A tyrosine sits on a strand of the flagellar protein FliL from Alphaproteobacteria, amid a surface of strands and loops that mixes nonpolar side chains, acidic groups and accessible backbone. That surface is our target, and a 94-residue minibinder lays two helices against it.

The target sequence: MEEAEAAKASEDNSSKKKVSKETPEQENFVTIYYEFPGTFTTNLRGSRKMLQVGIGVSTQYDDTVMINVESHELALRSTILGVLSEFAEEDIQGTNGKAALASALKEGINNKLILLENFGGIEEVLFTSFVLN

The starting binder: SRFLSNVINYIQLLPIIREEIENNIKILREAIAALEEVERNGGGEEAEEEIRRLRRRIRRIKRRIKDAIRFYGEQQVKLRENVRELIEEIRRNQ

Here is the predicted structure of the unmutated complex.
Amino acid sequence: MEEAEAAKASEDNSSKKKVSKETPEQENFVTIYYEFPGTFTTNLRGSRKMLQVGIGVSTQYDDTVMINVESHELALRSTILGVLSEFAEEDIQGTNGKAALASALKEGINNKLILLENFGGIEEVLFTSFVLN
Amino acid sequence: SRFLSNVINYIQLLPIIREEIENNIKILREAIAALEEVERNGGGEEAEEEIRRLRRRIRRIKRRIKDAIRFYGEQQVKLRENVRELIEEIRRNQ
Repeated sequence: MEEAEAAKASEDNSSKKKVSKETPEQENFVTIYYEFPGTFTTNLRGSRKMLQVGIGVSTQYDDTVMINVESHELALRSTILGVLSEFAEEDIQGTNGKAALASALKEGINNKLILLENFGGIEEVLFTSFVLN
Repeated sequence: SRFLSNVINYIQLLPIIREEIENNIKILREAIAALEEVERNGGGEEAEEEIRRLRRRIRRIKRRIKDAIRFYGEQQVKLRENVRELIEEIRRNQ
């Protein structure tokens, strides 16, 4: 009985890997977070200013989504930098600008995860720091 | 200043995370109610297996809520640090 309980975390990962369906289960609905290590720094399009942001992501699917995010961190970091570099300073002004950037990041991250794992699952992109120099 | 930018960021961010934590707690309460219903009405091996499944689900939800609260707290710490730096920056420029 204690062995079965001690193996629960690994069984969850094993169950996802062993099931023929690779799609994370939607029935969880509880939001979980992952924060990318460090910050992302890029020049804004047509500006002398640099944008430096910390980025977190959320999902309402199971842990598989965040395992995928962590496993592909370098590819996702490259994707994130690409998305950030396409924005001009005026594009990120105010609440609407930050929301547009977050939406573009969500789309970019999900598209990359779909390419790599056949599933995205990121619900929101959150800024855990936001500095414009 | 960079500190003001971050302060504004956390003021916007914290309510969003708080709302999600509150939603997660609602989901937990619904899961606990489902377990209690099976415990009242259940019998036999199928009911016992469902109880075990629901207990595992509830434990996972509780862990996820704890992690979300920790994430919220981490952002609160960042807010406090950036406010302190902002005040020091203002004093330096006077």

Every structure here is modelled, and every effect on binding comes from a computed assessment of the interface, not from a measurement. Each round makes one swap in the template, meaning the best design so far.

What happens with Q12L, which replaces a glutamine on the binder's first helix with leucine? Predicted binding is much weaker. Q12 forms a hydrogen bond with the target's K98, and with leucine there the binder has no reliable placement. A hydrocarbon side chain cannot accept that bond, which may explain the loss.

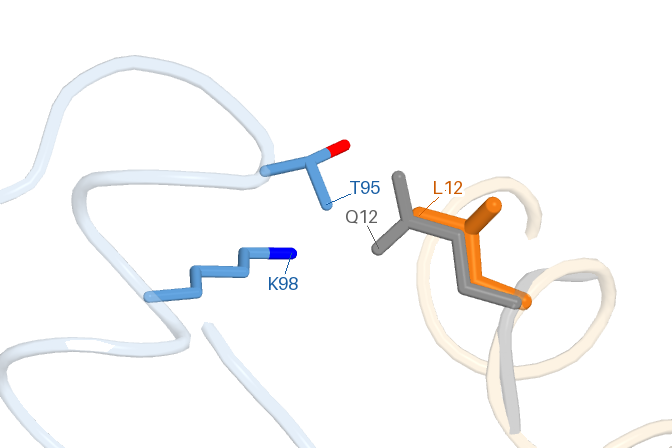
Q12L near target T95 and K98, with the old side chain in gray, the new one in orange and target residues in blue. The close-ups each come from a single predicted structure, whose polar contacts are dashed; the description keeps to bonds found in a majority of the models.

How does K78A, on the second helix, fare? It is strongly disfavored by the calculation. The lysine makes a salt bridge with the target's E35, while the alanine variant yields no trustworthy complex. Alanine has neither charge nor reach, so E35 presumably loses a useful partner.

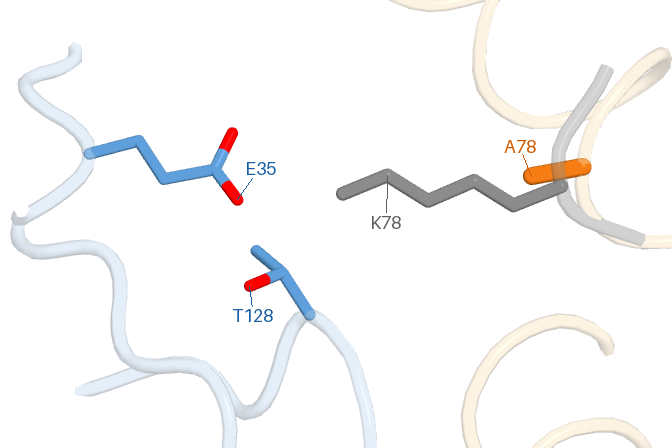
K78A, overlaid on the template's pose, with target E35 and T128.

What about F71L, which trades an aromatic ring on the second helix for a branched chain? This is a large predicted loss. F71 rests against target Y33 and T128, and the variant's position is uncertain. Leucine is also hydrophobic, so the ring's size and flat face probably matter.

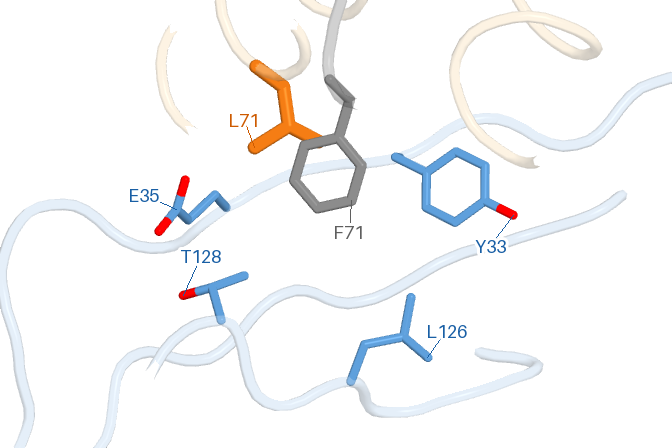
F71L among target Y33, E35, L126 and T128.

What does N24W do on the first helix? The variant is predicted to bind far worse. N24 touches target V30 and hydrogen-bonds to the backbone of T31. No convincing arrangement emerges with tryptophan, which may be too bulky for a spot where a small amide meets the main chain.

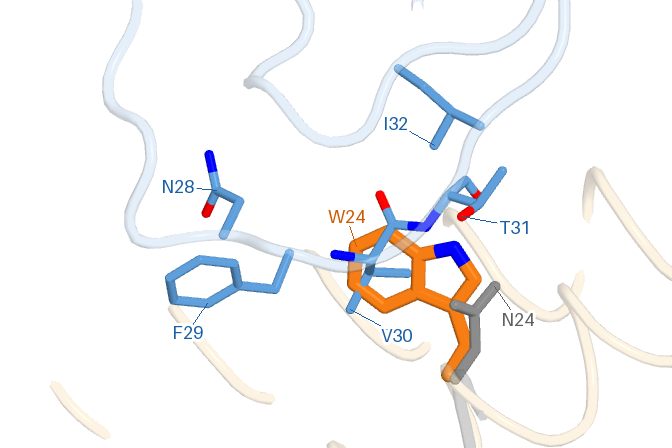
N24W, overlaid on the template's pose, with target N28 through I32.

And Y10H, exchanging one ring for another on the first helix? Predicted binding is much stronger, and this becomes the template. Tyrosine lies against target T128 and hydrogen-bonds to its backbone; histidine keeps the packing without the bond. Elsewhere, binder L13 now reaches T128, and binder Q75 gains a hydrogen bond to target E35. Perhaps the smaller ring lets both helices settle more closely.

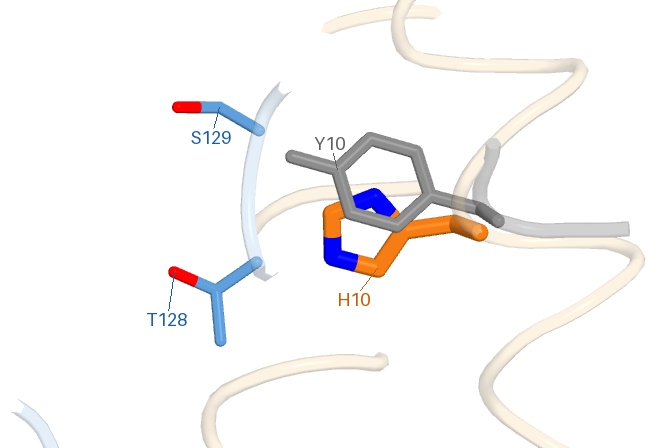
Y10H beside target T128 and S129.

What follows from Q75L on the second helix? The calculation strongly disfavors it. Q75 bonds to target E35 and leans on T128, whereas the leucine variant cannot be placed with confidence. Similar bulk without a hydrogen-bond donor seems a poor match for the carboxylate.

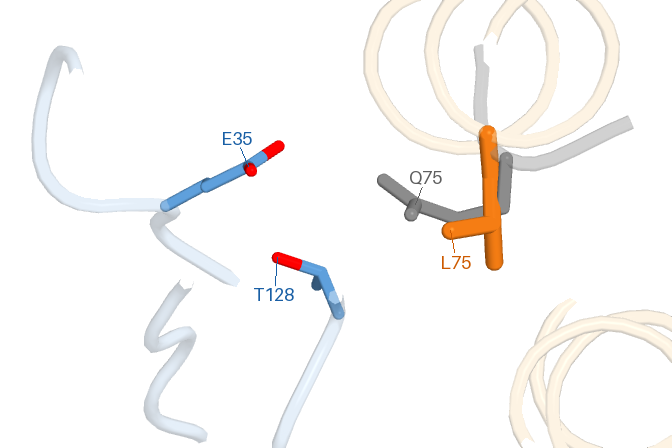
Q75L with target E35 and T128.

How does the first helix take N24D, an amide turned into an acid? The predicted loss is large. Aspartate still touches target V30 but drops the bond to the T31 backbone. Binder S5 also loses its bond to the target's F130 backbone, binder I27 its contact with V30, and binder R60 its salt bridge to target E27. Unlike asparagine, a charged aspartate side chain cannot donate a hydrogen bond. Together with N24W, this suggests a need for a compact donor.

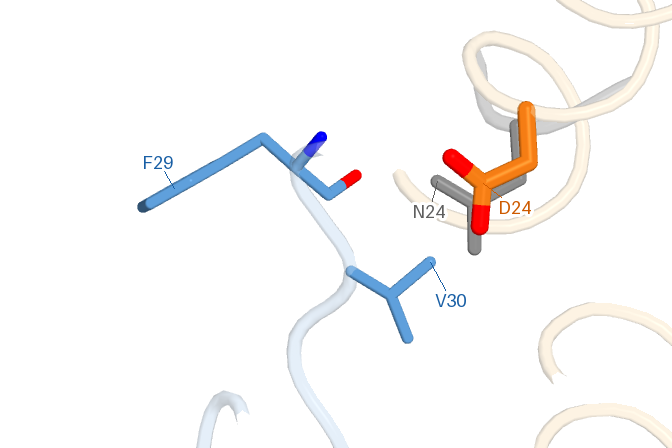
N24D near target F29 and V30, with the old binder overlaid on the new pose.

What comes of R2W, at the start of the first helix? It is predicted to bind worse. Arginine lies against target V131, and tryptophan touches both V131 and N133. The contacts do not explain the loss, but notice that touching more of the target need not help.

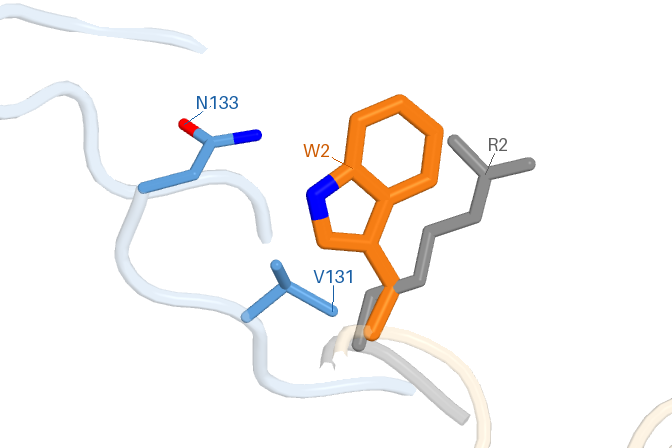
R2W with target V131 and N133.

What if F71K puts a charge on the second helix? Predicted binding is far weaker. Phenylalanine covers target Y33 and T128, and with lysine the model finds no dependable fit. As with leucine, the likely shortcoming is the missing ring, here perhaps compounded by the cost of burying a charge.

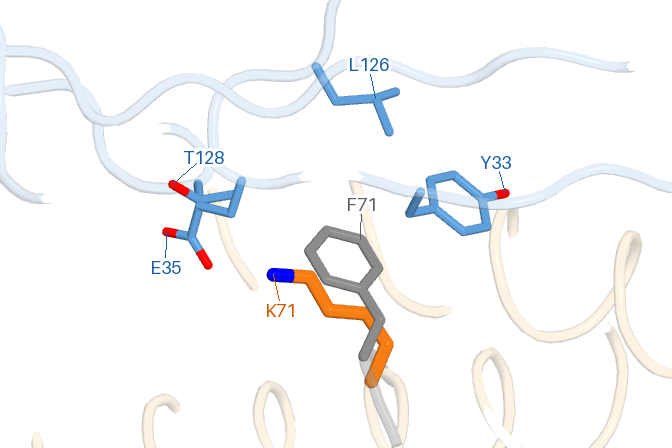
F71K, overlaid on the template's pose, with target Y33, E35, L126 and T128.

Where does R57Q, also on the second helix, lead? Predicted binding is about the same, so the template keeps arginine. Packing against the target's N28 gives way to a hydrogen bond with that residue, apparently an even exchange.

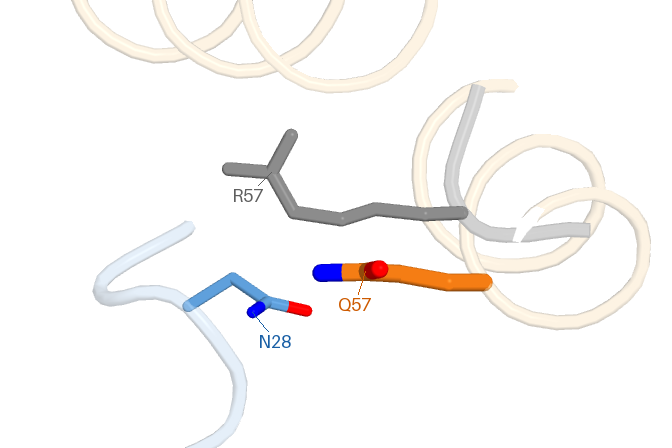
R57Q beside target N28.

What does a charge reversal on the first helix, E20K, bring? It brings a predicted gain and is carried forward. Glutamate both touches and hydrogen-bonds to target T31, while lysine only touches it. Binder R64 also loses its bonds to the backbone of target V30 and Y61, so direct contacts do not account for the gain. One possibility is that a positive charge better suits nearby target acids such as E124, although no salt bridge appears.

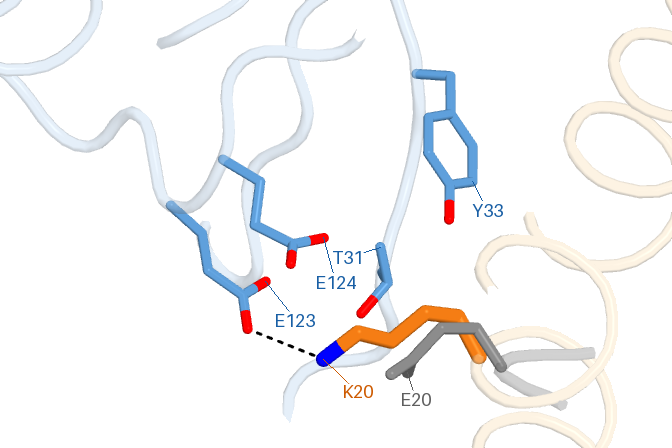
E20K with target T31, Y33, E123 and E124.

How about Q75Y, placing a ring on the second helix? This variant is predicted to bind much worse. Glutamine bonds to target E35 and contacts T128; tyrosine leaves the binder's placement in doubt. Its hydroxyl can donate a hydrogen bond, so this round and Q75L together suggest that glutamine's shape matters along with its polarity.

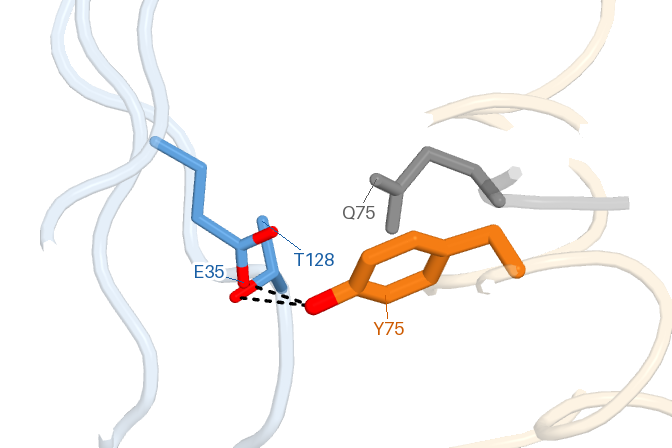
Q75Y with target E35 and T128.

What does F71K do now that the template carries K20? It is again strongly disfavored by the calculation. In this template F71 lies against target E35 as well as Y33 and T128. Lysine could in principle pair with E35, yet no reliable complex forms in the model, which points once more to the ring.

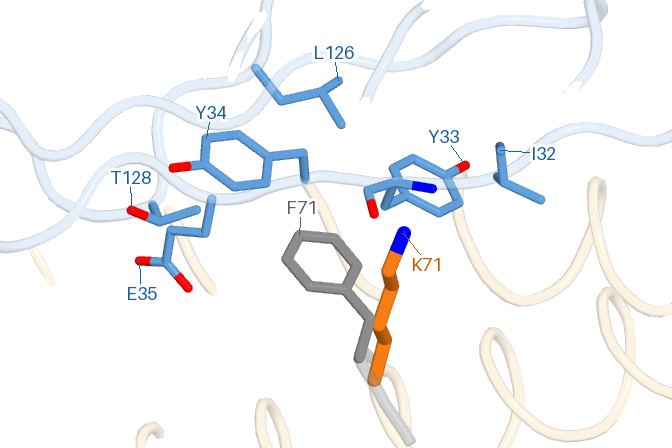
F71K, overlaid on the template's pose, with target I32 through E35, L126 and T128.

And D67N, an acid turned into an amide on the second helix? Predicted binding is stronger, and the swap joins the template. Aspartate has no lasting contact with the target, whereas asparagine meets target I32 and hydrogen-bonds to the backbone of Y33. Binder H10 gains a bond to the target's T128 backbone, and binder R64 recovers its bonds to the backbone of V30 and Y61. Adding a donor while removing a negative charge plausibly suits this edge of the site.

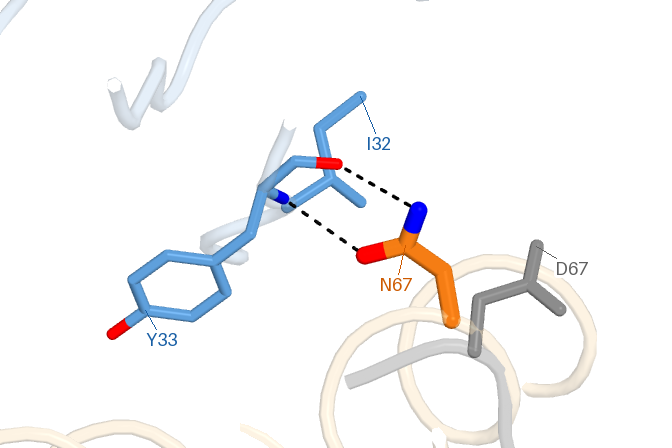
D67N beside target I32 and Y33.

What is the effect of E45H, early in the second helix? The prediction is essentially unchanged, and the template stays as it is. Neither side chain keeps steady contact with the target, which is probably why the choice matters little.

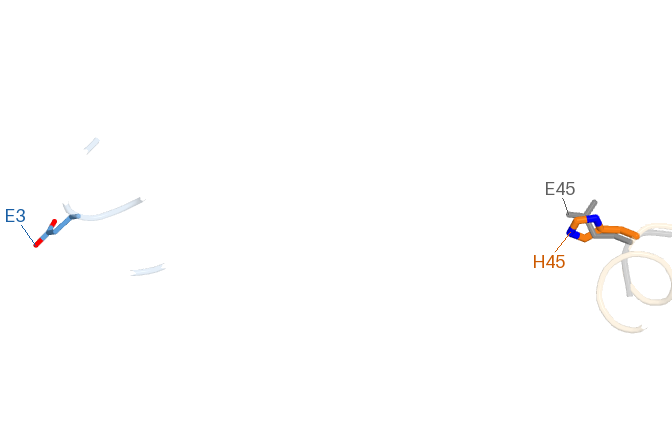
E45H with target E3.

How does L13F, a larger hydrophobic residue on the first helix, compare? It is a predicted loss. Leucine spans target L126 and T128, but phenylalanine touches only T128, and binder H10 loses its bond to that residue's backbone. The rigid ring may fit less well and displace its neighbor.

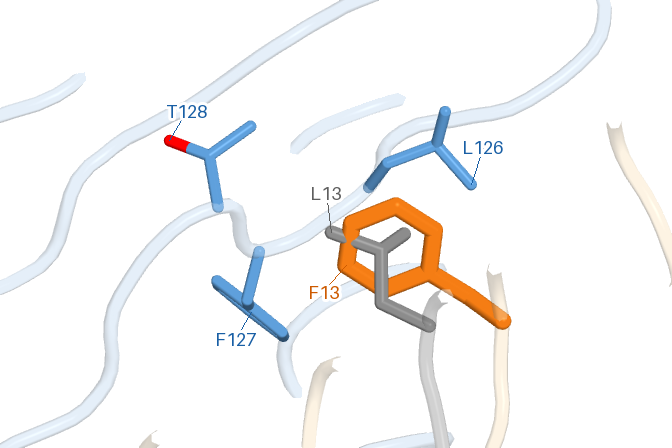
L13F with target L126, F127 and T128.

What results from A68D on the second helix? Predicted binding is much weaker. Both alanine and aspartate sit against the target's Y33, but binder N67 loses its contact with target I32. Pressing a carboxylate against an aromatic ring likely costs it water without offering a charged partner, and the extra bulk may add strain.

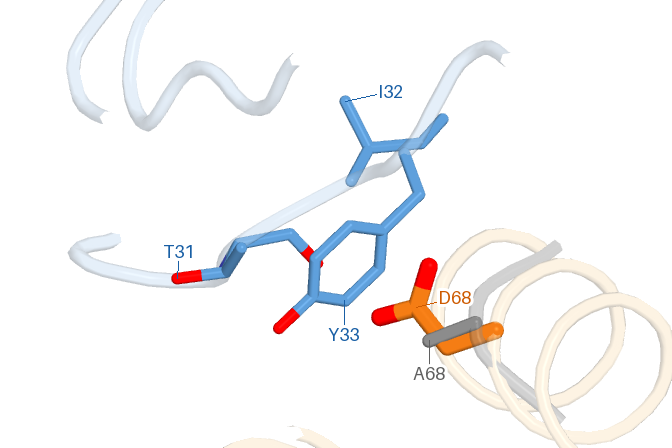
A68D with target T31, I32 and Y33.

The best design overall carries Y10H, E20K and D67N, and it is predicted to bind far better than the start, with a confidently modelled interface.

Its sequence: SRFLSNVINHIQLLPIIREKIENNIKILREAIAALEEVERNGGGEEAEEEIRRLRRRIRRIKRRIKNAIRFYGEQQVKLRENVRELIEEIRRNQ

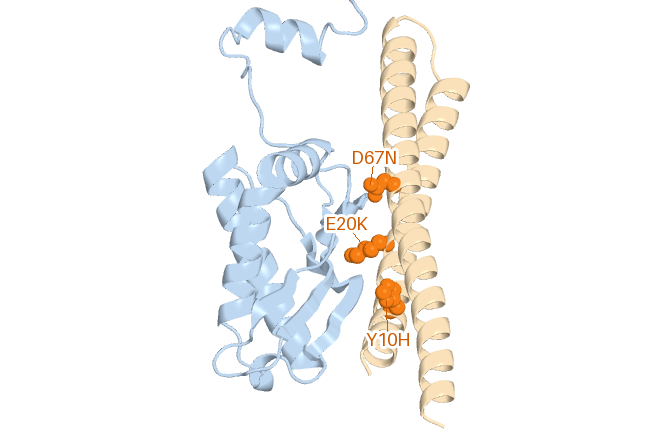
The final complex, with the target in pale blue, the binder in pale orange and the side chains changed by Y10H, E20K and D67N as orange spheres.

So what does this target want from a binder? The predictions favor compact polar side chains that meet its backbone: binder N24 at target T31, N67 at Y33, and H10 at T128. Binder S5, N6, N9 and R64 also bond to the target's backbone in the model, though no round tests them. Around target Y33, L126 and T128, the favored packing is particular about shape, with the binder supplying phenylalanine at 71, leucine at 13 and a small, uncharged alanine at 68.

At the edges, the predictions favor binder Q75 and K78 as partners for target E35, lysine over glutamate at 20, and arginine over tryptophan at 2. Glutamine is favored over leucine at 12, although its bond to target K98 is absent from the final model. They disfavor acids at binder positions 20, 24, 67 and 68, bulky rings at 13, 24 and 75, nonpolar replacements for the partners of E35, and giving up the ring at 71.